# Designing a nanobody against a Rop-like protein

The target is a Rop-like protein from Pseudomonadota.

Target sequence: MIPDYHSDDFATARLEDTVSLRSAAREARATLYAVLNRLELNDLDGEEQPYIDDCLGALAILEEALR

Starting nanobody, numbered sequentially along the chain: QVQLVESGGGLVQPGGSLRLSCAASGFTFNKYAMNWVRQPPGKGLEWVSGILARTGVATYADSVEGRFTIIRDNDKKMVYLQMTSLKTEDTAVYYCAKDSENYGPLTGDLGSLDSEGQGTQVTVSS

Here is the predicted structure of the unmutated complex.
Amino acid sequence: MIPDYHSDDFATARLEDTVSLRSAAREARATLYAVLNRLELNDLDGEEQPYIDDCLGALAILEEALR
Amino acid sequence: QVQLVESGGGLVQPGGSLRLSCAASGFTFNKYAMNWVRQPPGKGLEWVSGILARTGVATYADSVEGRFTIIRDNDKKMVYLQMTSLKTEDTAVYYCAKDSENYGPLTGDLGSLDSEGQGTQVTVSS
């Protein structure tokens, strides 16, 4: 009988968590880009600028994390 | 009426560099995000990069991030793609595309981004 081998190594688990978090951050970055695109397109008189600024701030944090 | 004219392609060796250009006319250029998409031989369209009109925020497909840079010049109505560290996998016809009012390439609907131009061929080969 050959037992199934699955790595439960702490280092392996931490690596898998890091990859999952990086993937989530990339998806969040893509979402922020899409939201920014729509805010820019629909901002007729500057009313969306505070939301644009908030999204730019969040994007800067994500870009730093993804370095 | 929308016209997008791509140029700057060519034959380069792996590790080489090229700069693609896109001349735009027939629409309010500084209102819309602009994109590069590519079609590798025998494959469908693949989104490469995009850049927002007002903030200038740029995004890239994972496969090109760190190697390609998208640049826009609203005064000249131009979009550029500076490509470095080219790989054979980058071989494709490259198209410039205007974003729509209701969605972008991140929605996955690349067919509605129809390039108005002929594209420019990039071939990366030893």

All structures and binding outcomes here are computational predictions, and none comes from an assay.

## The CDR2 and CDR3 loops

Editing the binder's Arg54 to Phe renders it far less sticky toward the target in the prediction. In CDR2, Arg54 forms a salt bridge with target Asp43, hydrogen-bonds to Gln49, and holds Glu40 through packing and a backbone hydrogen bond. The Phe variant cannot be placed reliably, plausibly because an uncharged ring offers little to this acidic patch.

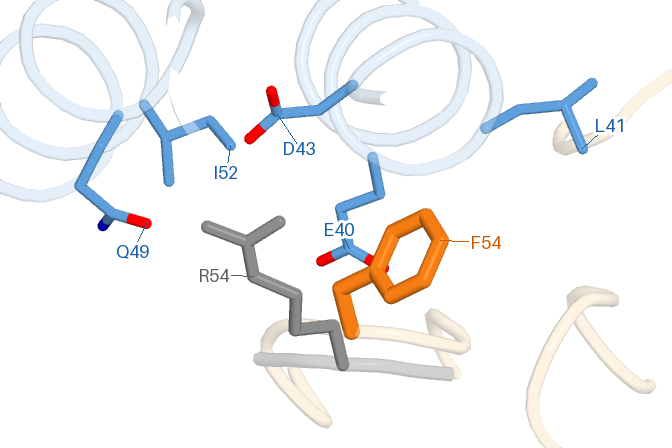
Arg54 to Phe, laid onto the earlier pose, with the old side chain gray, the new one orange, and target Glu40, Leu41, Asp43, Gln49 and Ile52 blue. Only one of the repeated predictions is pictured each time, with dashes for its possible hydrogen bonds; some don't hold up in repeat predictions, and the text doesn't count them.

For Leu106 to Met, in CDR3, the computed verdict on binding is neutral. Leu rests on target Ala30 and Ala34, whereas Met lies against Tyr33, and binder Arg54 adds packing on target Asp43. One hydrophobic contact seems to replace another, and the edit is not kept.

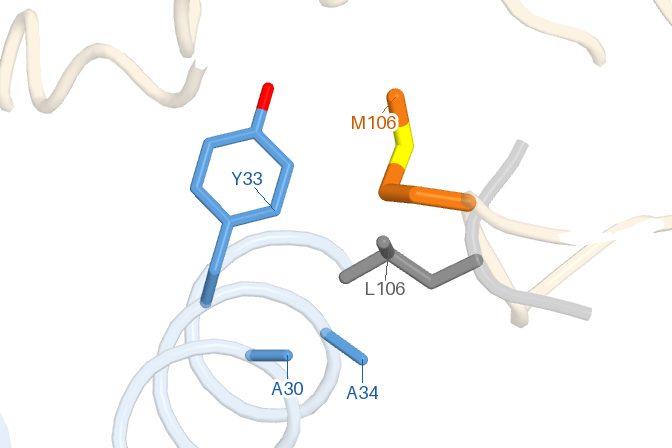
Leu106 to Met, with target Ala30, Tyr33 and Ala34.

Were the binder to take on Val57 to Glu, the predicted result would be a large loss of binding. Val57 sits against target Tyr33 and Leu59, and with Glu no dependable binding arrangement emerges. The likely difficulty is that a carboxylate must shed water to occupy this largely nonpolar spot.

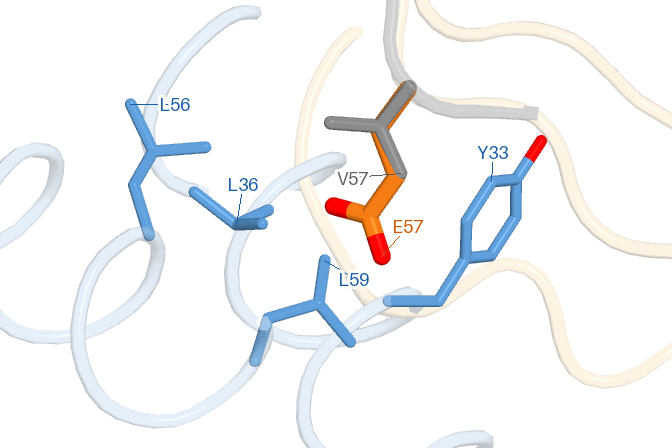
Val57 to Glu, laid onto the earlier pose, with target Tyr33, Leu36, Leu56 and Leu59.

For the Tyr103 to Leu variant, we'd expect stronger binding than for the starting design. Tyr103 only grazes target Arg38, and Leu has no steady partner, but nearby binder Pro105 now packs against target Tyr33. The benefit may therefore be indirect, through how CDR3 settles. This becomes the best design so far, and Leu103 is carried forward.

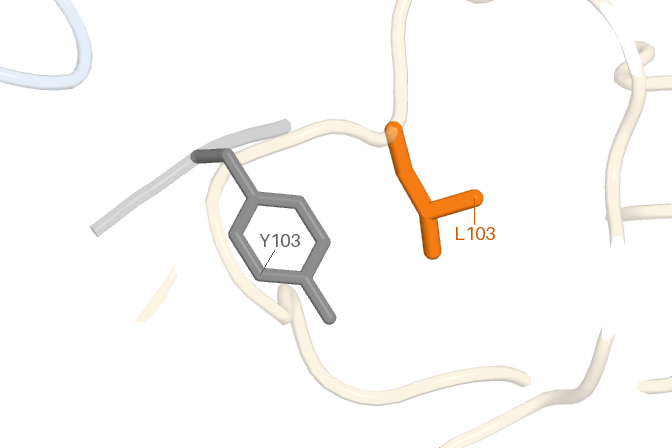
Tyr103 to Leu, with the old binder laid onto the new pose and no target residue near enough to draw.

## Around target Tyr33 and Ala30

Thr59 to Tyr, applied to this binder, yields a much looser predicted binder. Thr59 lies against target Tyr33, while the variant has no trustworthy placement on the target. Two aromatic rings can stack well, but a site that suits the small threonine may lack room for a second ring.

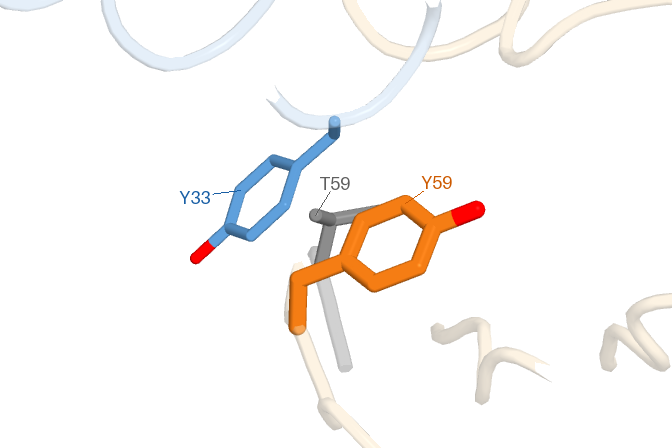
Thr59 to Tyr, with target Tyr33.

Predicted affinity for the Ile51 to Leu variant goes down. Both residues hydrogen-bond to target Tyr33 through their backbone, so the local contact does not explain the drop. The differences lie in CDR3: binder Pro105 leaves target Tyr33, while binder Leu103 and Leu106 gain packing on target Asn37 and Ala34, respectively. Even exchanging isomers can apparently shift another loop.

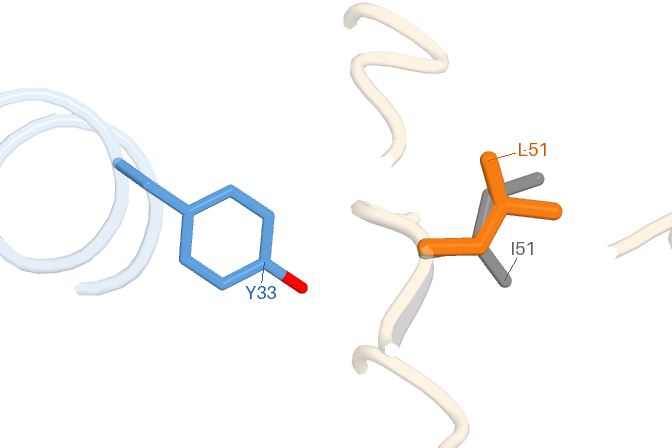
Ile51 to Leu, with target Tyr33.

Leu106 to Tyr makes the modelled binder less sticky toward the target. Leu touches target Ala30 in the best design so far, but Tyr finds no lasting contact, although binder Asn102 picks up packing on target Leu41. The rigid ring may fit poorly against this stretch of helix.

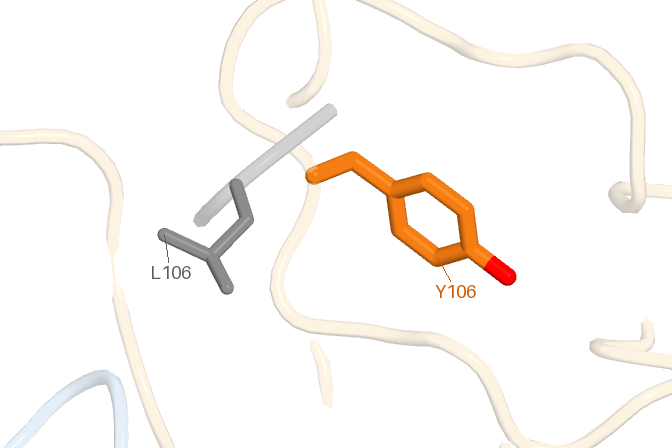
Leu106 to Tyr, with the old binder laid onto the new pose and no target residue within drawing range.

## CDR2 at target Glu40

Looking at Ala53 to Arg, the predicted binding verdict is unfavorable. Arg keeps Ala's backbone hydrogen bond to target Glu40, packs against that residue and adds a bond to its backbone. Binder Asn102 also gains a hydrogen bond to target Asn37, but binder Tyr32 loses its packing on target Leu41. That loss, or the cost of ordering a long side chain, may outweigh the additions.

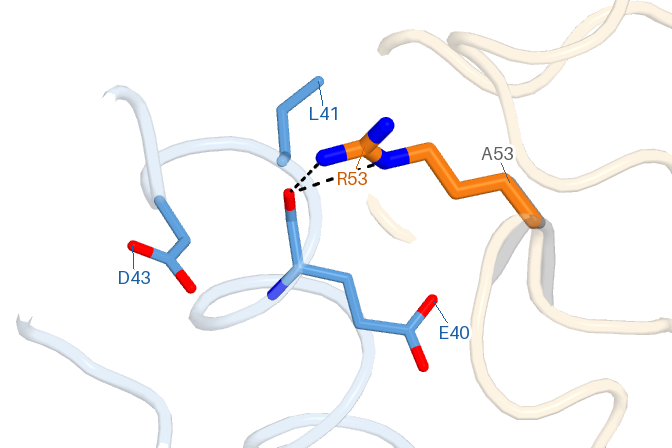
Ala53 to Arg, with target Glu40, Leu41 and Asp43.

If the binder took on Arg54 to Gly, we would predict a large loss of binding. Gly has no side chain to reach target Asp43 or Gln49, and the variant finds no convincing pose. Its backbone could in principle still bond to target Glu40, but that seems insufficient, and extra flexibility may also unsettle the loop.

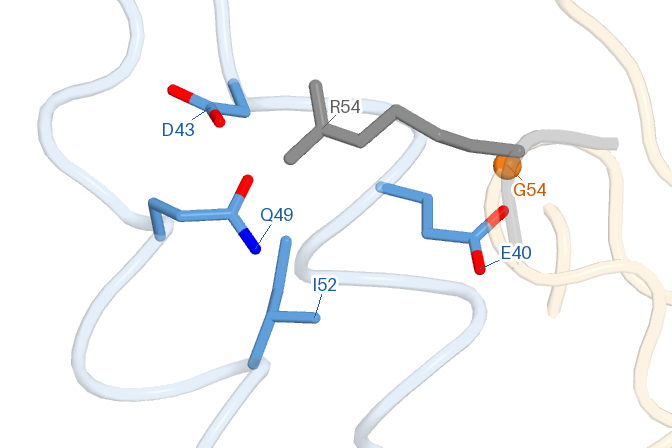
Arg54 to Gly, laid onto the earlier pose, with target Glu40, Asp43, Gln49 and Ile52.

With Leu52 to Phe, we'd expect binding far weaker than that of the best design so far. Leu52 nestles among target Tyr33, Leu36, Asn37 and Glu40, spanning two helical turns. With Phe, the binder's position becomes uncertain. Both side chains are hydrophobic, which suggests that size and shape matter here.

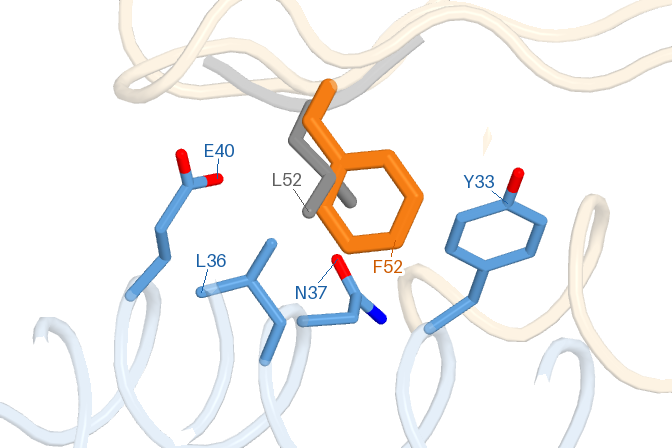
Leu52 to Phe, with target Tyr33, Leu36, Asn37 and Glu40.

## CDR3 along the target helix

Applying Leu106 to Asn yields a tighter predicted binder. Where Leu packs against target Ala30, Asn only brushes Glu27, Ala30 and Thr31, and binder Pro105 gives up target Tyr33. However, binder Asn102 now rests on target Ala34 and hydrogen-bonds to both the Ala34 backbone and Asn37. A small polar residue at 106 may let the loop seat Asn102 more closely. This is now the best design so far, carrying Leu103 and Asn106.

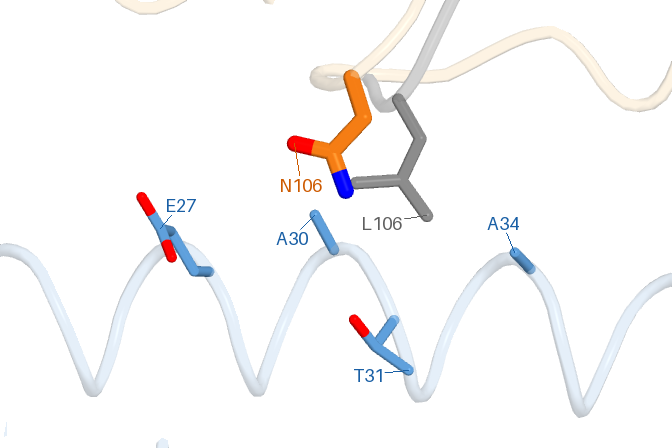
Leu106 to Asn, with target Glu27, Ala30, Thr31 and Ala34.

Computed affinity for the Gly104 to Asp variant falls. Gly104 makes only glancing contact with target Tyr33, and Asp has no stable contact at all. Meanwhile, binder Asn102 loses its packing on target Ala34 and its hydrogen bonds to Ala34 and Asn37. Glycine may permit a loop shape that Asp adopts less easily.

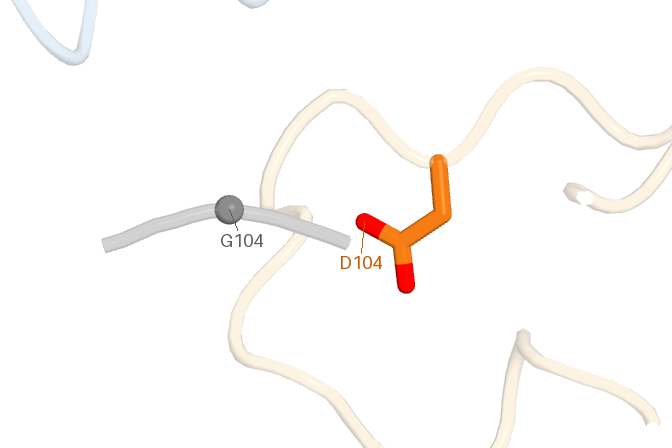
Gly104 to Asp, with the old binder laid onto the new pose and no target residue close enough to show.

In the model, Asn102 to Pro leaves the binder less sticky. Asn102 both packs and hydrogen-bonds at target Ala34 and Asn37, whereas Pro sits farther along the helix, on Arg38 and Leu41. Binder Pro105 also comes away from target Ala30. Proline cannot donate a hydrogen bond and restricts the backbone, and either property could contribute.

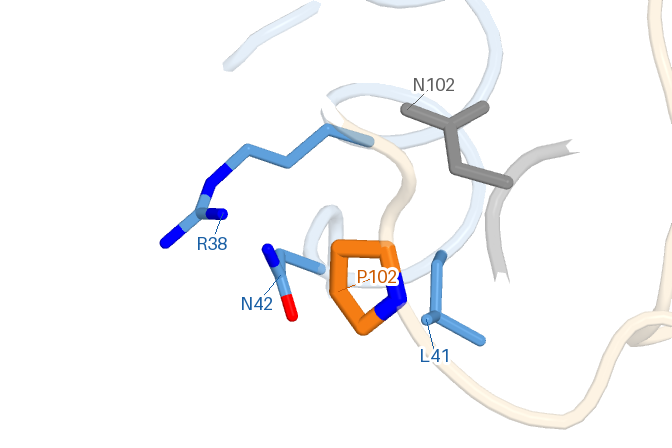
Asn102 to Pro, with the old binder laid onto the new pose, beside target Arg38, Leu41 and Asn42.

## CDR2 from target Asp43 to Tyr33

For Arg54 to Tyr, the modelled verdict on binding is strongly unfavorable. Tyr preserves the backbone hydrogen bond and packing at target Glu40 and still bonds to Gln49, but the salt bridge and packing at Asp43 vanish. Binder Asn102 also loses its bond to the target Ala34 backbone and its packing on Asn37. Together with the Phe and Gly designs, this points to the charge pair with Asp43 as a key contribution of Arg54.

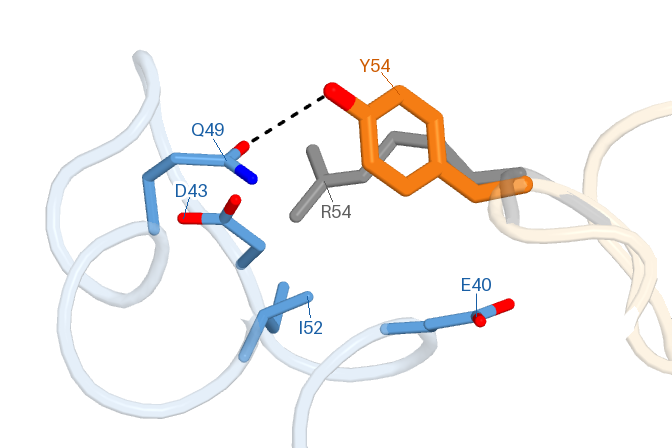
Arg54 to Tyr, with target Glu40, Asp43, Gln49 and Ile52.

Were the binder to carry Leu52 to Ser, the expected result would be a severe loss of binding. Leu's packing across target Tyr33, Leu36, Asn37 and Glu40 gives way to a complex with no well-defined arrangement. A short polar side chain probably leaves that surface uncovered.

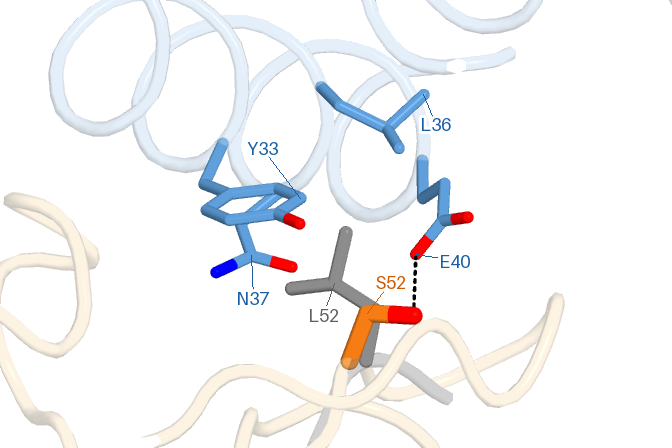
Leu52 to Ser, with target Tyr33, Leu36, Asn37 and Glu40.

For the Leu52 to Ala variant, we'd expect much weaker binding than for the best design so far. Ala is nonpolar but lacks Leu's reach across the same patch, and no reliable pose results. With Phe, Ser and Ala all faring badly, the site appears to need a hydrophobic side chain of about leucine's dimensions.

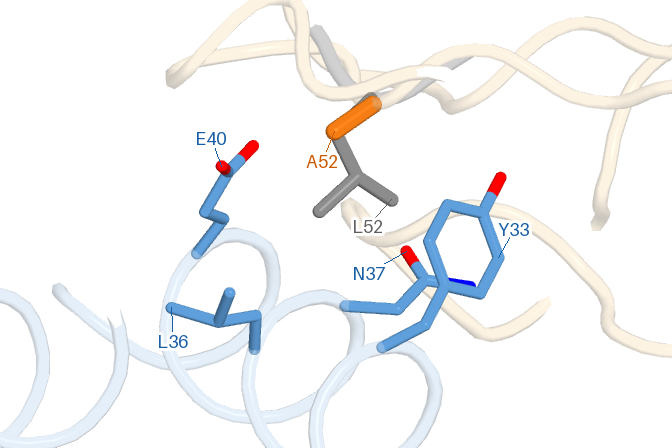
Leu52 to Ala, laid onto the earlier pose, with target Tyr33, Leu36, Asn37 and Glu40.

## Binder positions flanking target Tyr33

Ala58 to Ser yields a binder predicted to be about equivalent to the best design so far. Ala58 has no consistent target contact, and Ser merely skims target Tyr33. Unlike its binder neighbors Val57 and Thr59, this position seems to contribute little, and Ala stays.

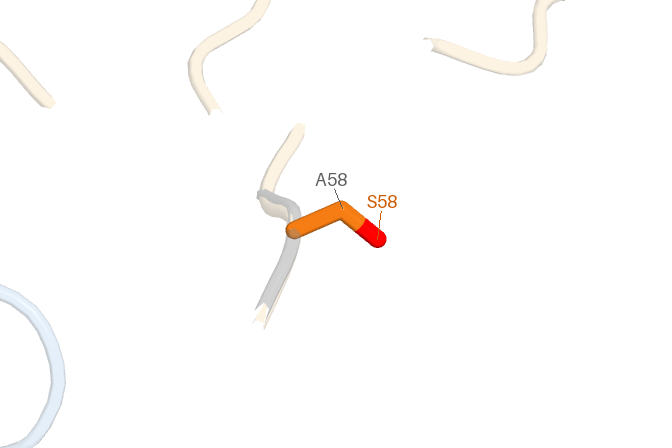
Ala58 to Ser, with no target residue near enough to draw.

Predicted affinity for the Asn106 to Phe variant drops steeply. Phe replaces Asn's light touch with packing on target Ala30 and Tyr33, but binder Asn102 loses its packing on target Ala34 and its hydrogen bonds to Ala34 and Asn37. The ring seems to gain its own contacts at the expense of more valuable ones along the loop.

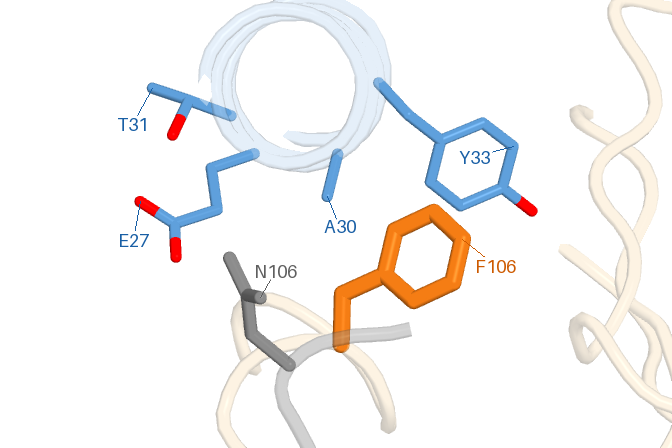
Asn106 to Phe, with target Glu27, Ala30, Thr31 and Tyr33.

## The whole interface

The best design overall carries Tyr103 to Leu and Leu106 to Asn. It is predicted to bind better than the starting nanobody, with moderate confidence in the modelled interface.

Final sequence: QVQLVESGGGLVQPGGSLRLSCAASGFTFNKYAMNWVRQPPGKGLEWVSGILARTGVATYADSVEGRFTIIRDNDKKMVYLQMTSLKTEDTAVYYCAKDSENLGPNTGDLGSLDSEGQGTQVTVSS

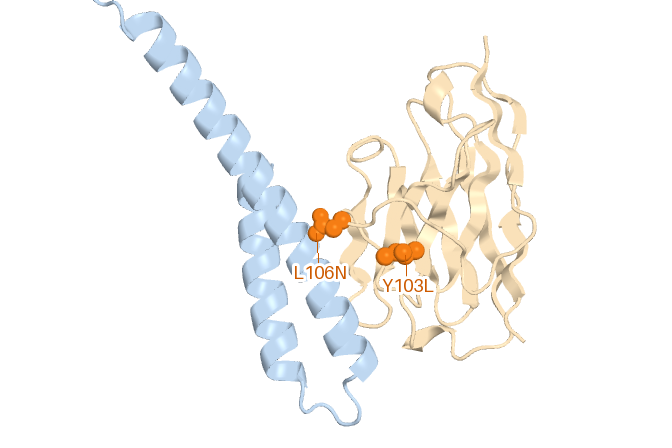
The final complex, with the target pale blue, the binder pale orange, and the changed side chains, Leu103 and Asn106, as orange spheres.

The predictions favor a binder anchored by CDR2 and its neighbors. They call for a positive Arg at 54, facing target Asp43, Glu40 and Gln49, and a medium-sized aliphatic Leu at 52, covering the target helix from Tyr33 to Glu40. Beside target Tyr33, they prefer the nonpolar Val at 57 and the compact Thr at 59, and they favor keeping Ile51 and Ala53, which bond to the target through their backbones.

In CDR3, they favor a hydrogen-bonding Asn at 102 against target Ala34 and Asn37, accompanied by Leu103, a flexible Gly104 and a small polar Asn106. Other modelled contacts remain untested by edits: binder Lys31 and Tyr32 on target Leu41, binder Thr55 on target Glu40 and Leu56, and binder Asp99 on target Asn37. The same is true of the salt bridges from binder Asp62 to target Arg26 and from binder Glu65 to target Arg26 and Arg29.

On the binder, the predictions argue against removing the charge at 54, enlarging or shrinking Leu52, placing an acidic residue at 57 or 104, introducing proline at 102, or adding an aromatic ring at 59 or 106.